User: The target is 6-carboxy-5,6,7,8-tetrahydropterin synthase from Phycisphaerae.

Target sequence: MFDVSVSDSFIAQHAVTIGGVEEIPHEHDWKVTAVVSGETLDEDGLVVDFLQLQKDLHEVVGTLVDTNLNTNAVLNGKNPSTEIVAMYIATELAKRVPSPARLHCVELTEAPNCIATYRL

Starting minibinder: QFFSLYILMQLYRNREERLEWLEAMVAEYAGDRGSAEYEKYVRRAARVRRRLAEVMEEIRRRLQ

Predicted structure:
Amino acid sequence: MFDVSVSDSFIAQHAVTIGGVEEIPHEHDWKVTAVVSGETLDEDGLVVDFLQLQKDLHEVVGTLVDTNLNTNAVLNGKNPSTEIVAMYIATELAKRVPSPARLHCVELTEAPNCIATYRL
Amino acid sequence: QFFSLYILMQLYRNREERLEWLEAMVAEYAGDRGSAEYEKYVRRAARVRRRLAEVMEEIRRRLQ
Repeated sequence: MFDVSVSDSFIAQHAVTIGGVEEIPHEHDWKVTAVVSGETLDEDGLVVDFLQLQKDLHEVVGTLVDTNLNTNAVLNGKNPSTEIVAMYIATELAKRVPSPARLHCVELTEAPNCIATYRL
Repeated sequence: QFFSLYILMQLYRNREERLEWLEAMVAEYAGDRGSAEYEKYVRRAARVRRRLAEVMEEIRRRLQ
């Protein structure tokens, strides 16, 4: 079993609603790590092509960078919590991971020590 | 092609909204122009302006 990962970052703003109270809008430098798993290696000894995986992750976060997540159409009006954003990134990236590899999880860091992980 | 014309237009509108927010933050910190916060918001506003121009150029190219 092998796990390989790629990372990216993006700046975006949000205001999360907690207990019916919306916080003051603010921004983060979000850090994202995607972990792809495979049981076997291909003829080149790879689980997945890192360059392609990095490009795919970058394209997914490209829908989020420099946006207001509260009104970003790709989130379909959902409360833009770290968990919801992590789930969005994972759902979109999973579509691009070629068999037999599988996207294992996406870890999204909103701020130092504030991390949500979406597992597939 | 990840960015359809529809997505480009949605991103453009959203980023205009974000630029308005960044300009408000620049104004809020204008009394402390040497601060890391002021410089950060100025840089980020400038980046969003460049991104808006790039998206508009791409939209124009697709409509020709």

Model: All structures and outcomes here are computed predictions, and none has been confirmed by experiment.

User: N14, in the binder's first helix, rests against target T67 and N68 and hydrogen-bonds to T71 and the N68 backbone. What does N14D do?

Model: It is expected to hurt badly, so the starting design remains the parent sequence. The model finds no reliable binding arrangement. Aspartate cannot donate hydrogen bonds as the amide does, and its charge may suit this acidic target poorly.

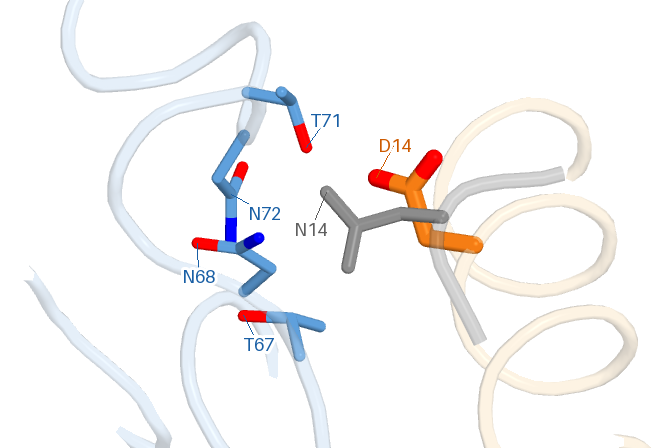
N14D beside target T67, N68, T71 and N72, with the old side chain gray, the new one orange and target residues blue. Here and below, any dashes link polar atoms that lie close in one sampled model; the text counts only contacts that most of the models share.

User: Binder R18 hydrogen-bonds to target Q13, forms salt bridges with E27 and D66, and touches T67. How about R18F?

Model: The prediction is essentially level, and the parent sequence stays. F18 lies against target Q13 and D66, while binder E17 loses its hydrogen bond to T71. Ring packing may offset the lost polar contacts.

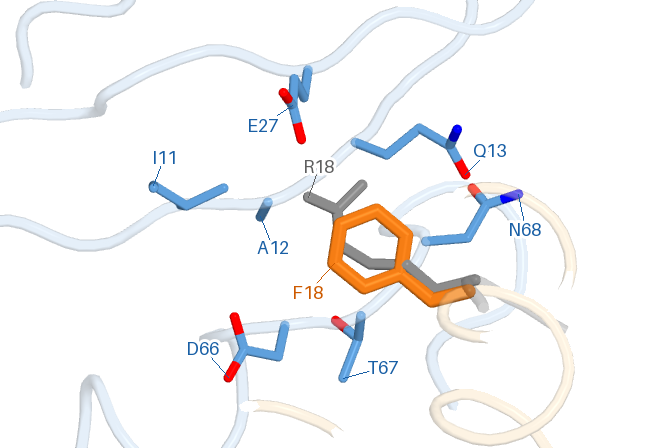
R18F near target Q13, E27, D66 and T67.

User: In the binder's second helix, R47 forms a salt bridge with target D66. What happens with R47Y?

Model: This candidate comes out behind in the prediction and is dropped. Its placement is uncertain, but losing the positive charge beside D66 is a plausible cause.

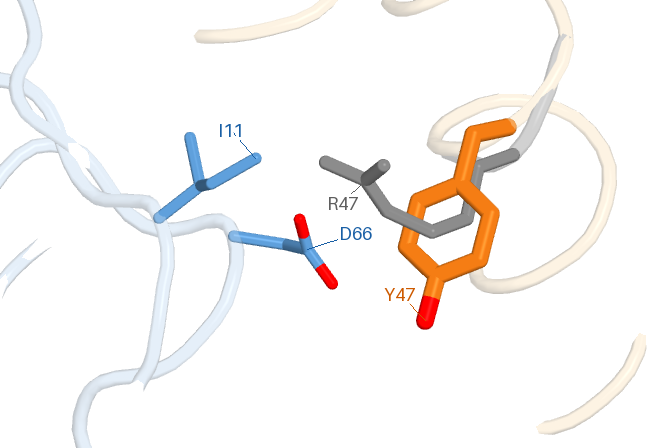
R47Y with target I11 and D66.

User: And I7L+R44S? Binder I7 has no consistent target contact, while R44 touches target I11 and pairs with E27.

Model: The pair is expected to enhance affinity and becomes the parent sequence. L7 grazes target T63 and V74, and S44 hydrogen-bonds to E27. Binder R47 now reaches I11 and forms a salt bridge with E27, while R18 shifts its packing from D66 to E27. Binder N14 stops packing against N68, and E17 loses its bond to T71. The small serine may make room for R47, though neither mutation can be credited alone.

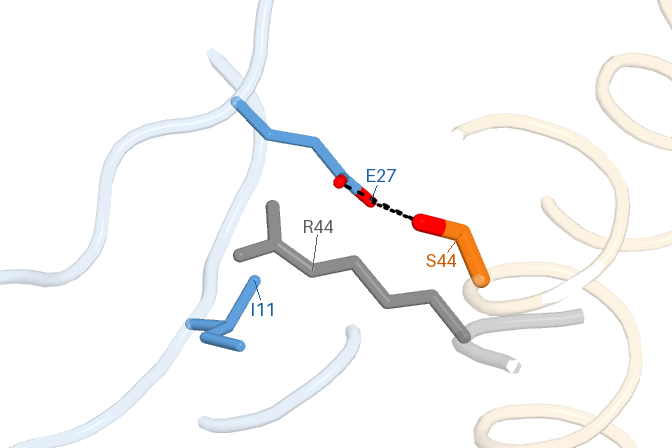
R44S with target I11 and E27.

User: Binder N14 bonds to target N68 and T71, R15 bonds to the backbone of G62 and V65, and both touch T67. What about N14Q+R15L?

Model: By the model, this candidate is far less likely to bind, and it is discarded. No dependable pose emerges. Disrupted hydrogen bonding to the target backbone could be responsible, through either mutation.

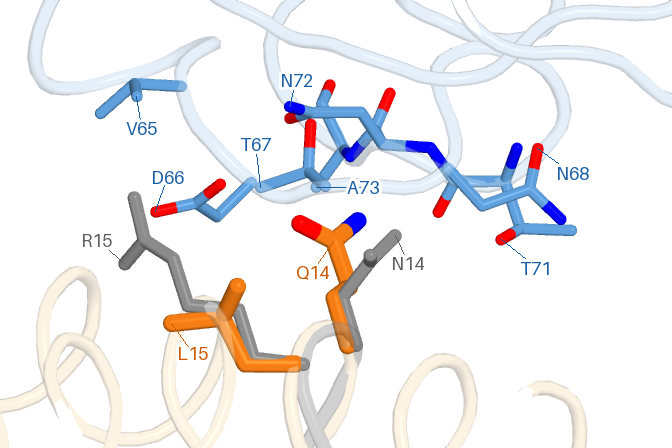
N14Q+R15L overlaid on the parent's pose, near target V65, T67, N68 and T71.

User: Binder F3, in a loop, lies on target G62 and T63, and L11 also touches T63. How does F3M+L11E fare?

Model: It is expected to be a much weaker binder and is not kept. The model cannot place it confidently. Losing the ring or putting a charge into this packing patch might each be costly.

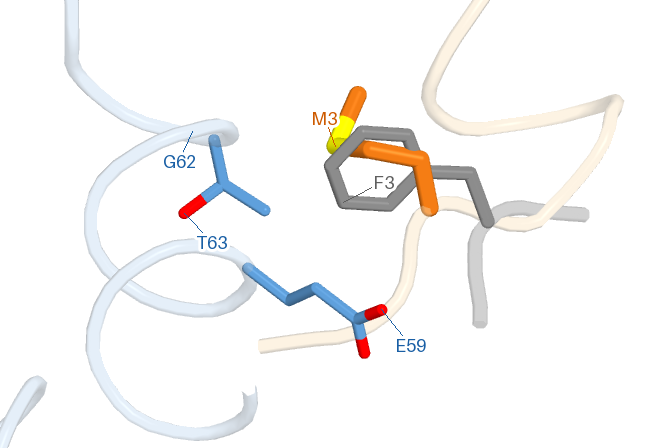
F3M overlaid on the parent's pose, near target E59, G62 and T63.

User: What about N14Q alone, changing the binder residue that contacts target T67, N68 and T71?

Model: That is expected to reduce affinity sharply, so N14 stays. There is no trustworthy pose, but since glutamine keeps the amide and adds a carbon, reach seems to matter. This mutation could account for the N14Q+R15L result by itself.

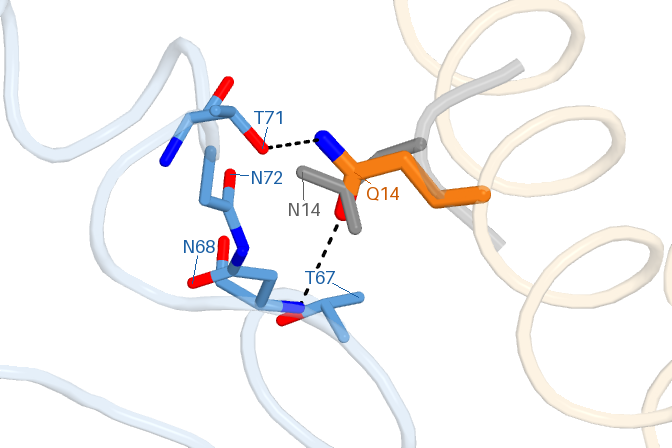
N14Q beside target T67, N68, T71 and N72.

User: Binder R18 currently hydrogen-bonds to target Q13, pairs with E27 and touches T67. What does R18N do?

Model: It comes out ahead in the prediction and joins the parent sequence. N18 keeps a hydrogen bond to Q13 and also bonds to the D66 backbone, while binder F2 loses contact with target V60 and T63. A short amide that reaches the backbone may fit here better than a long, flexible charged group.

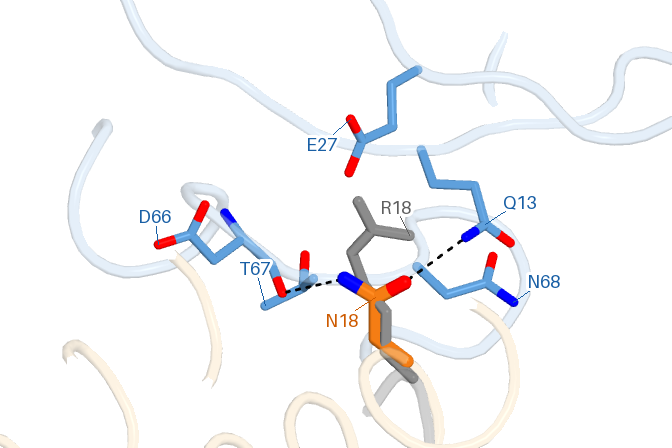
R18N among target Q13, E27, D66, T67 and N68.

User: Binder R15 bonds to the target backbone at G62 and V65, and R47 touches I11 and pairs with E27 and D66. How about R15H+R47L?

Model: A large loss of affinity is expected, so the parent sequence stands. The binding arrangement is unresolved. Histidine may fall short of the backbone and leucine cannot form salt bridges, but their effects cannot be separated.

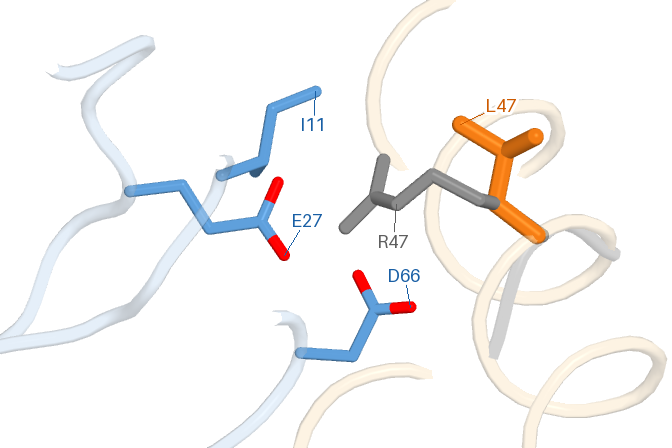
R47L overlaid on the parent's pose, near target I11, E27 and D66.

User: What if N18F replaces the binder amide that bonds to target Q13 and the D66 backbone?

Model: The candidate falls far behind in the prediction, with no reliable pose, and N18 remains. Phenylalanine matched arginine earlier, but here it replaces a better residue in a binder that also carries I7L+R44S. Both the lost hydrogen bonds and the changed surroundings may contribute.

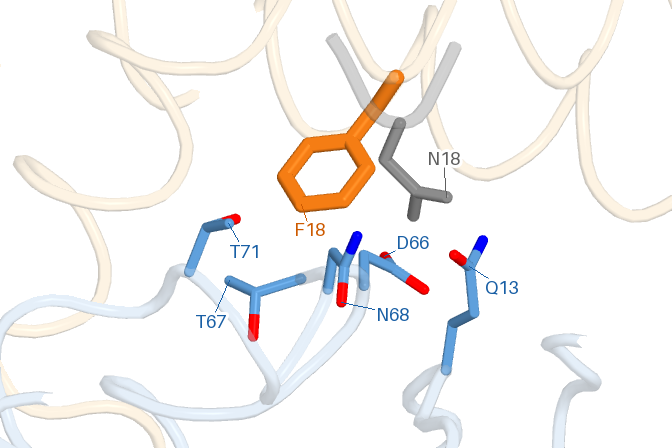
N18F overlaid on the parent's pose, near target Q13, D66 and T67.

User: And R15N, where the binder's arginine lies along target T67 and bonds to G62 and V65?

Model: It is expected to hurt greatly and is set aside. The model gives no convincing placement. Asparagine can donate hydrogen bonds, but it is probably too short to reach the same backbone oxygens.

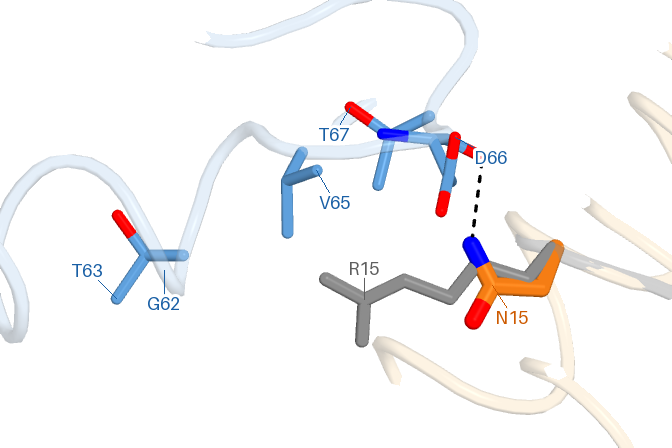
R15N with target G62, T63, V65, D66 and T67.

User: Binder R47 sits against target I11 and pairs with E27 and D66. What does R47M do?

Model: The model makes this candidate much less likely to bind, so R47 stays. M47 still touches I11, but the salt bridges are gone. That suggests a long nonpolar chain is not enough without the charge.

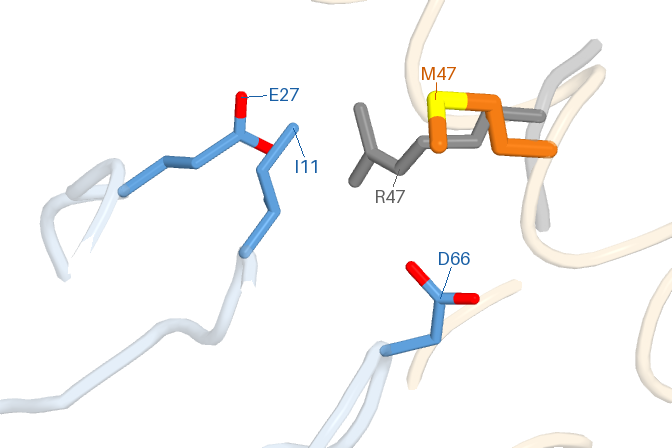
R47M beside target I11, E27 and D66.

User: M25, in the binder's first helix, makes no lasting contact with the target. What about M25N?

Model: It is expected to help and is carried into the parent sequence. N25 has no steady target contact either, so the contacts do not explain the gain.

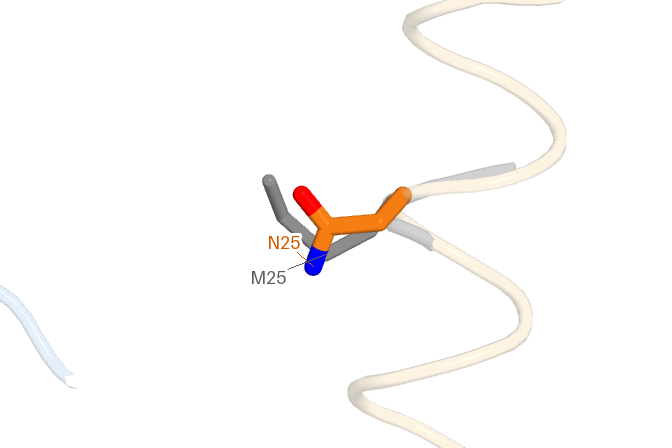
M25N, with no target residue near enough to draw.

User: Binder W21 covers target Q13, P25 and E27, while R47 engages I11, E27 and D66. How does W21K+R47H do?

Model: A far weaker binder is expected, and neither mutation is kept. No pose is well supported. Lysine lacks the broad ring and histidine is shorter than arginine and mostly neutral, so either change could be responsible.

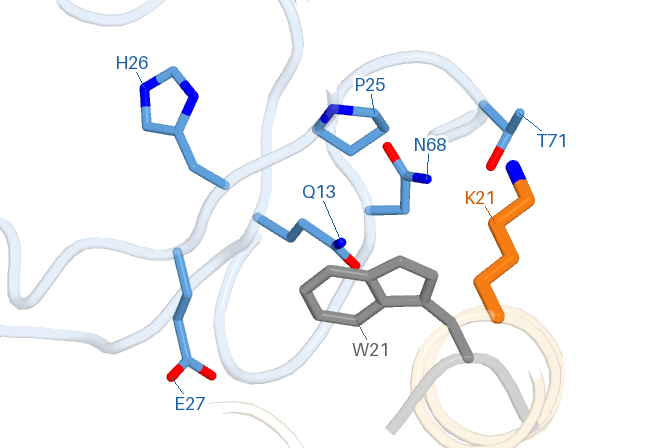
W21K near target Q13, P25, H26 and E27.

User: What about R47E alone, at that binder position facing target I11, E27 and D66?

Model: It comes out far behind in the prediction and is rejected. Its placement is unclear, but glutamate would probably repel E27 and D66. Together with tyrosine and methionine, it points to a need for positive charge.

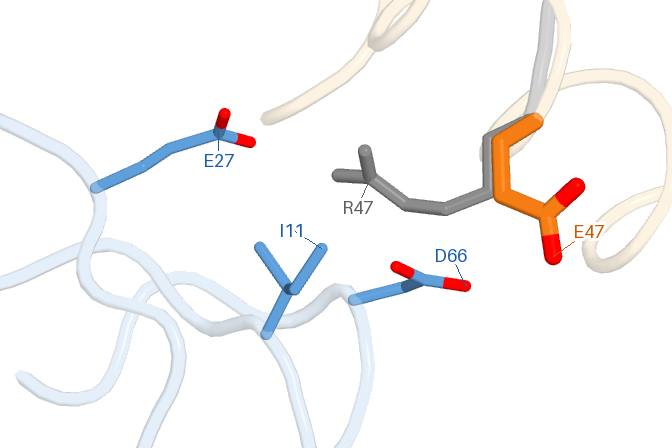
R47E overlaid on the parent's pose, near target I11, E27 and D66.

User: Binder F3 rests on target G62 and T63, and N14 touches T67 and bonds to N68 and T71. What happens with F3L+N14Q?

Model: The combination is expected to reduce affinity severely, leaving the parent sequence unchanged. The model settles on no firm pose. N14Q was already very damaging alone, so this says little about F3L.

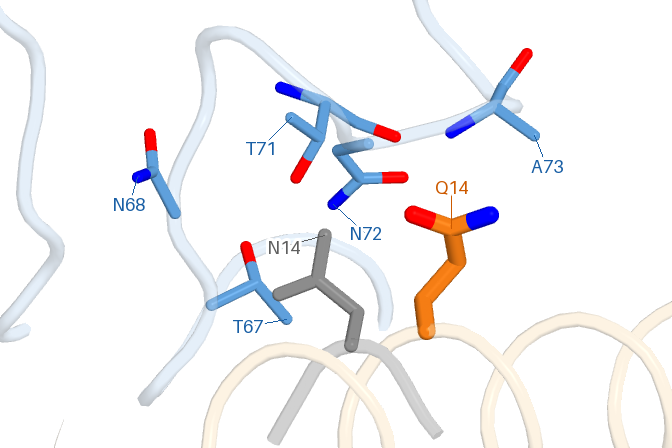
N14Q with target T67, N68, T71, N72 and A73.

User: Which design is best overall, and what does this target want from a binder?

Model: The best carries I7L+R18N+M25N+R44S. It comes out far ahead of the start in the prediction, with a confidently modelled interface.

Final sequence: QFFSLYLLMQLYRNREENLEWLEANVAEYAGDRGSAEYEKYVRSAARVRRRLAEVMEEIRRRLQ

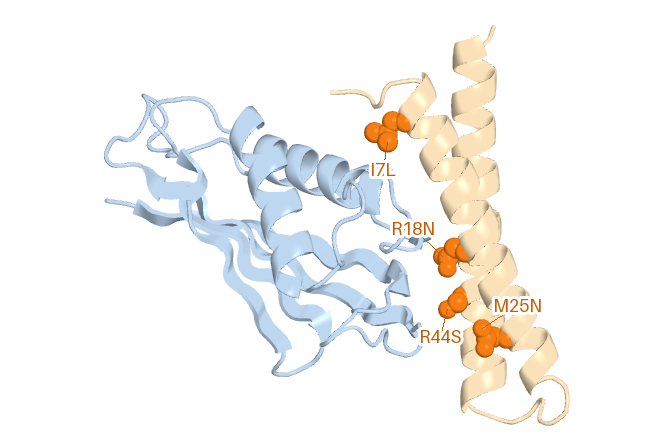
The whole final complex, with the target pale blue, the binder pale orange and side chains that differ from the start as orange spheres.

The predictions favor a first helix whose polar side chains have the length to meet the target's backbone. That means binder N14 for target N68 and T71, binder R15 for G62 and V65, and binder N18 for D66, with a further bond to Q13. On the second helix, they favor positive charge at R47, facing target E27 and D66. The small S44 sits nearby, though its benefit is seen only together with L7.

Binder F3 and L11 pack around target T63, W21 covers Q13, P25 and E27, V48 touches D66, and R51 forms a salt bridge with D66. None of these is mutated alone, so their individual requirements are less certain.

The predictions argue against lengthening or acidifying binder position 14, shortening 15, replacing the amide at 18 with an aromatic ring, and removing or reversing the charge at 47.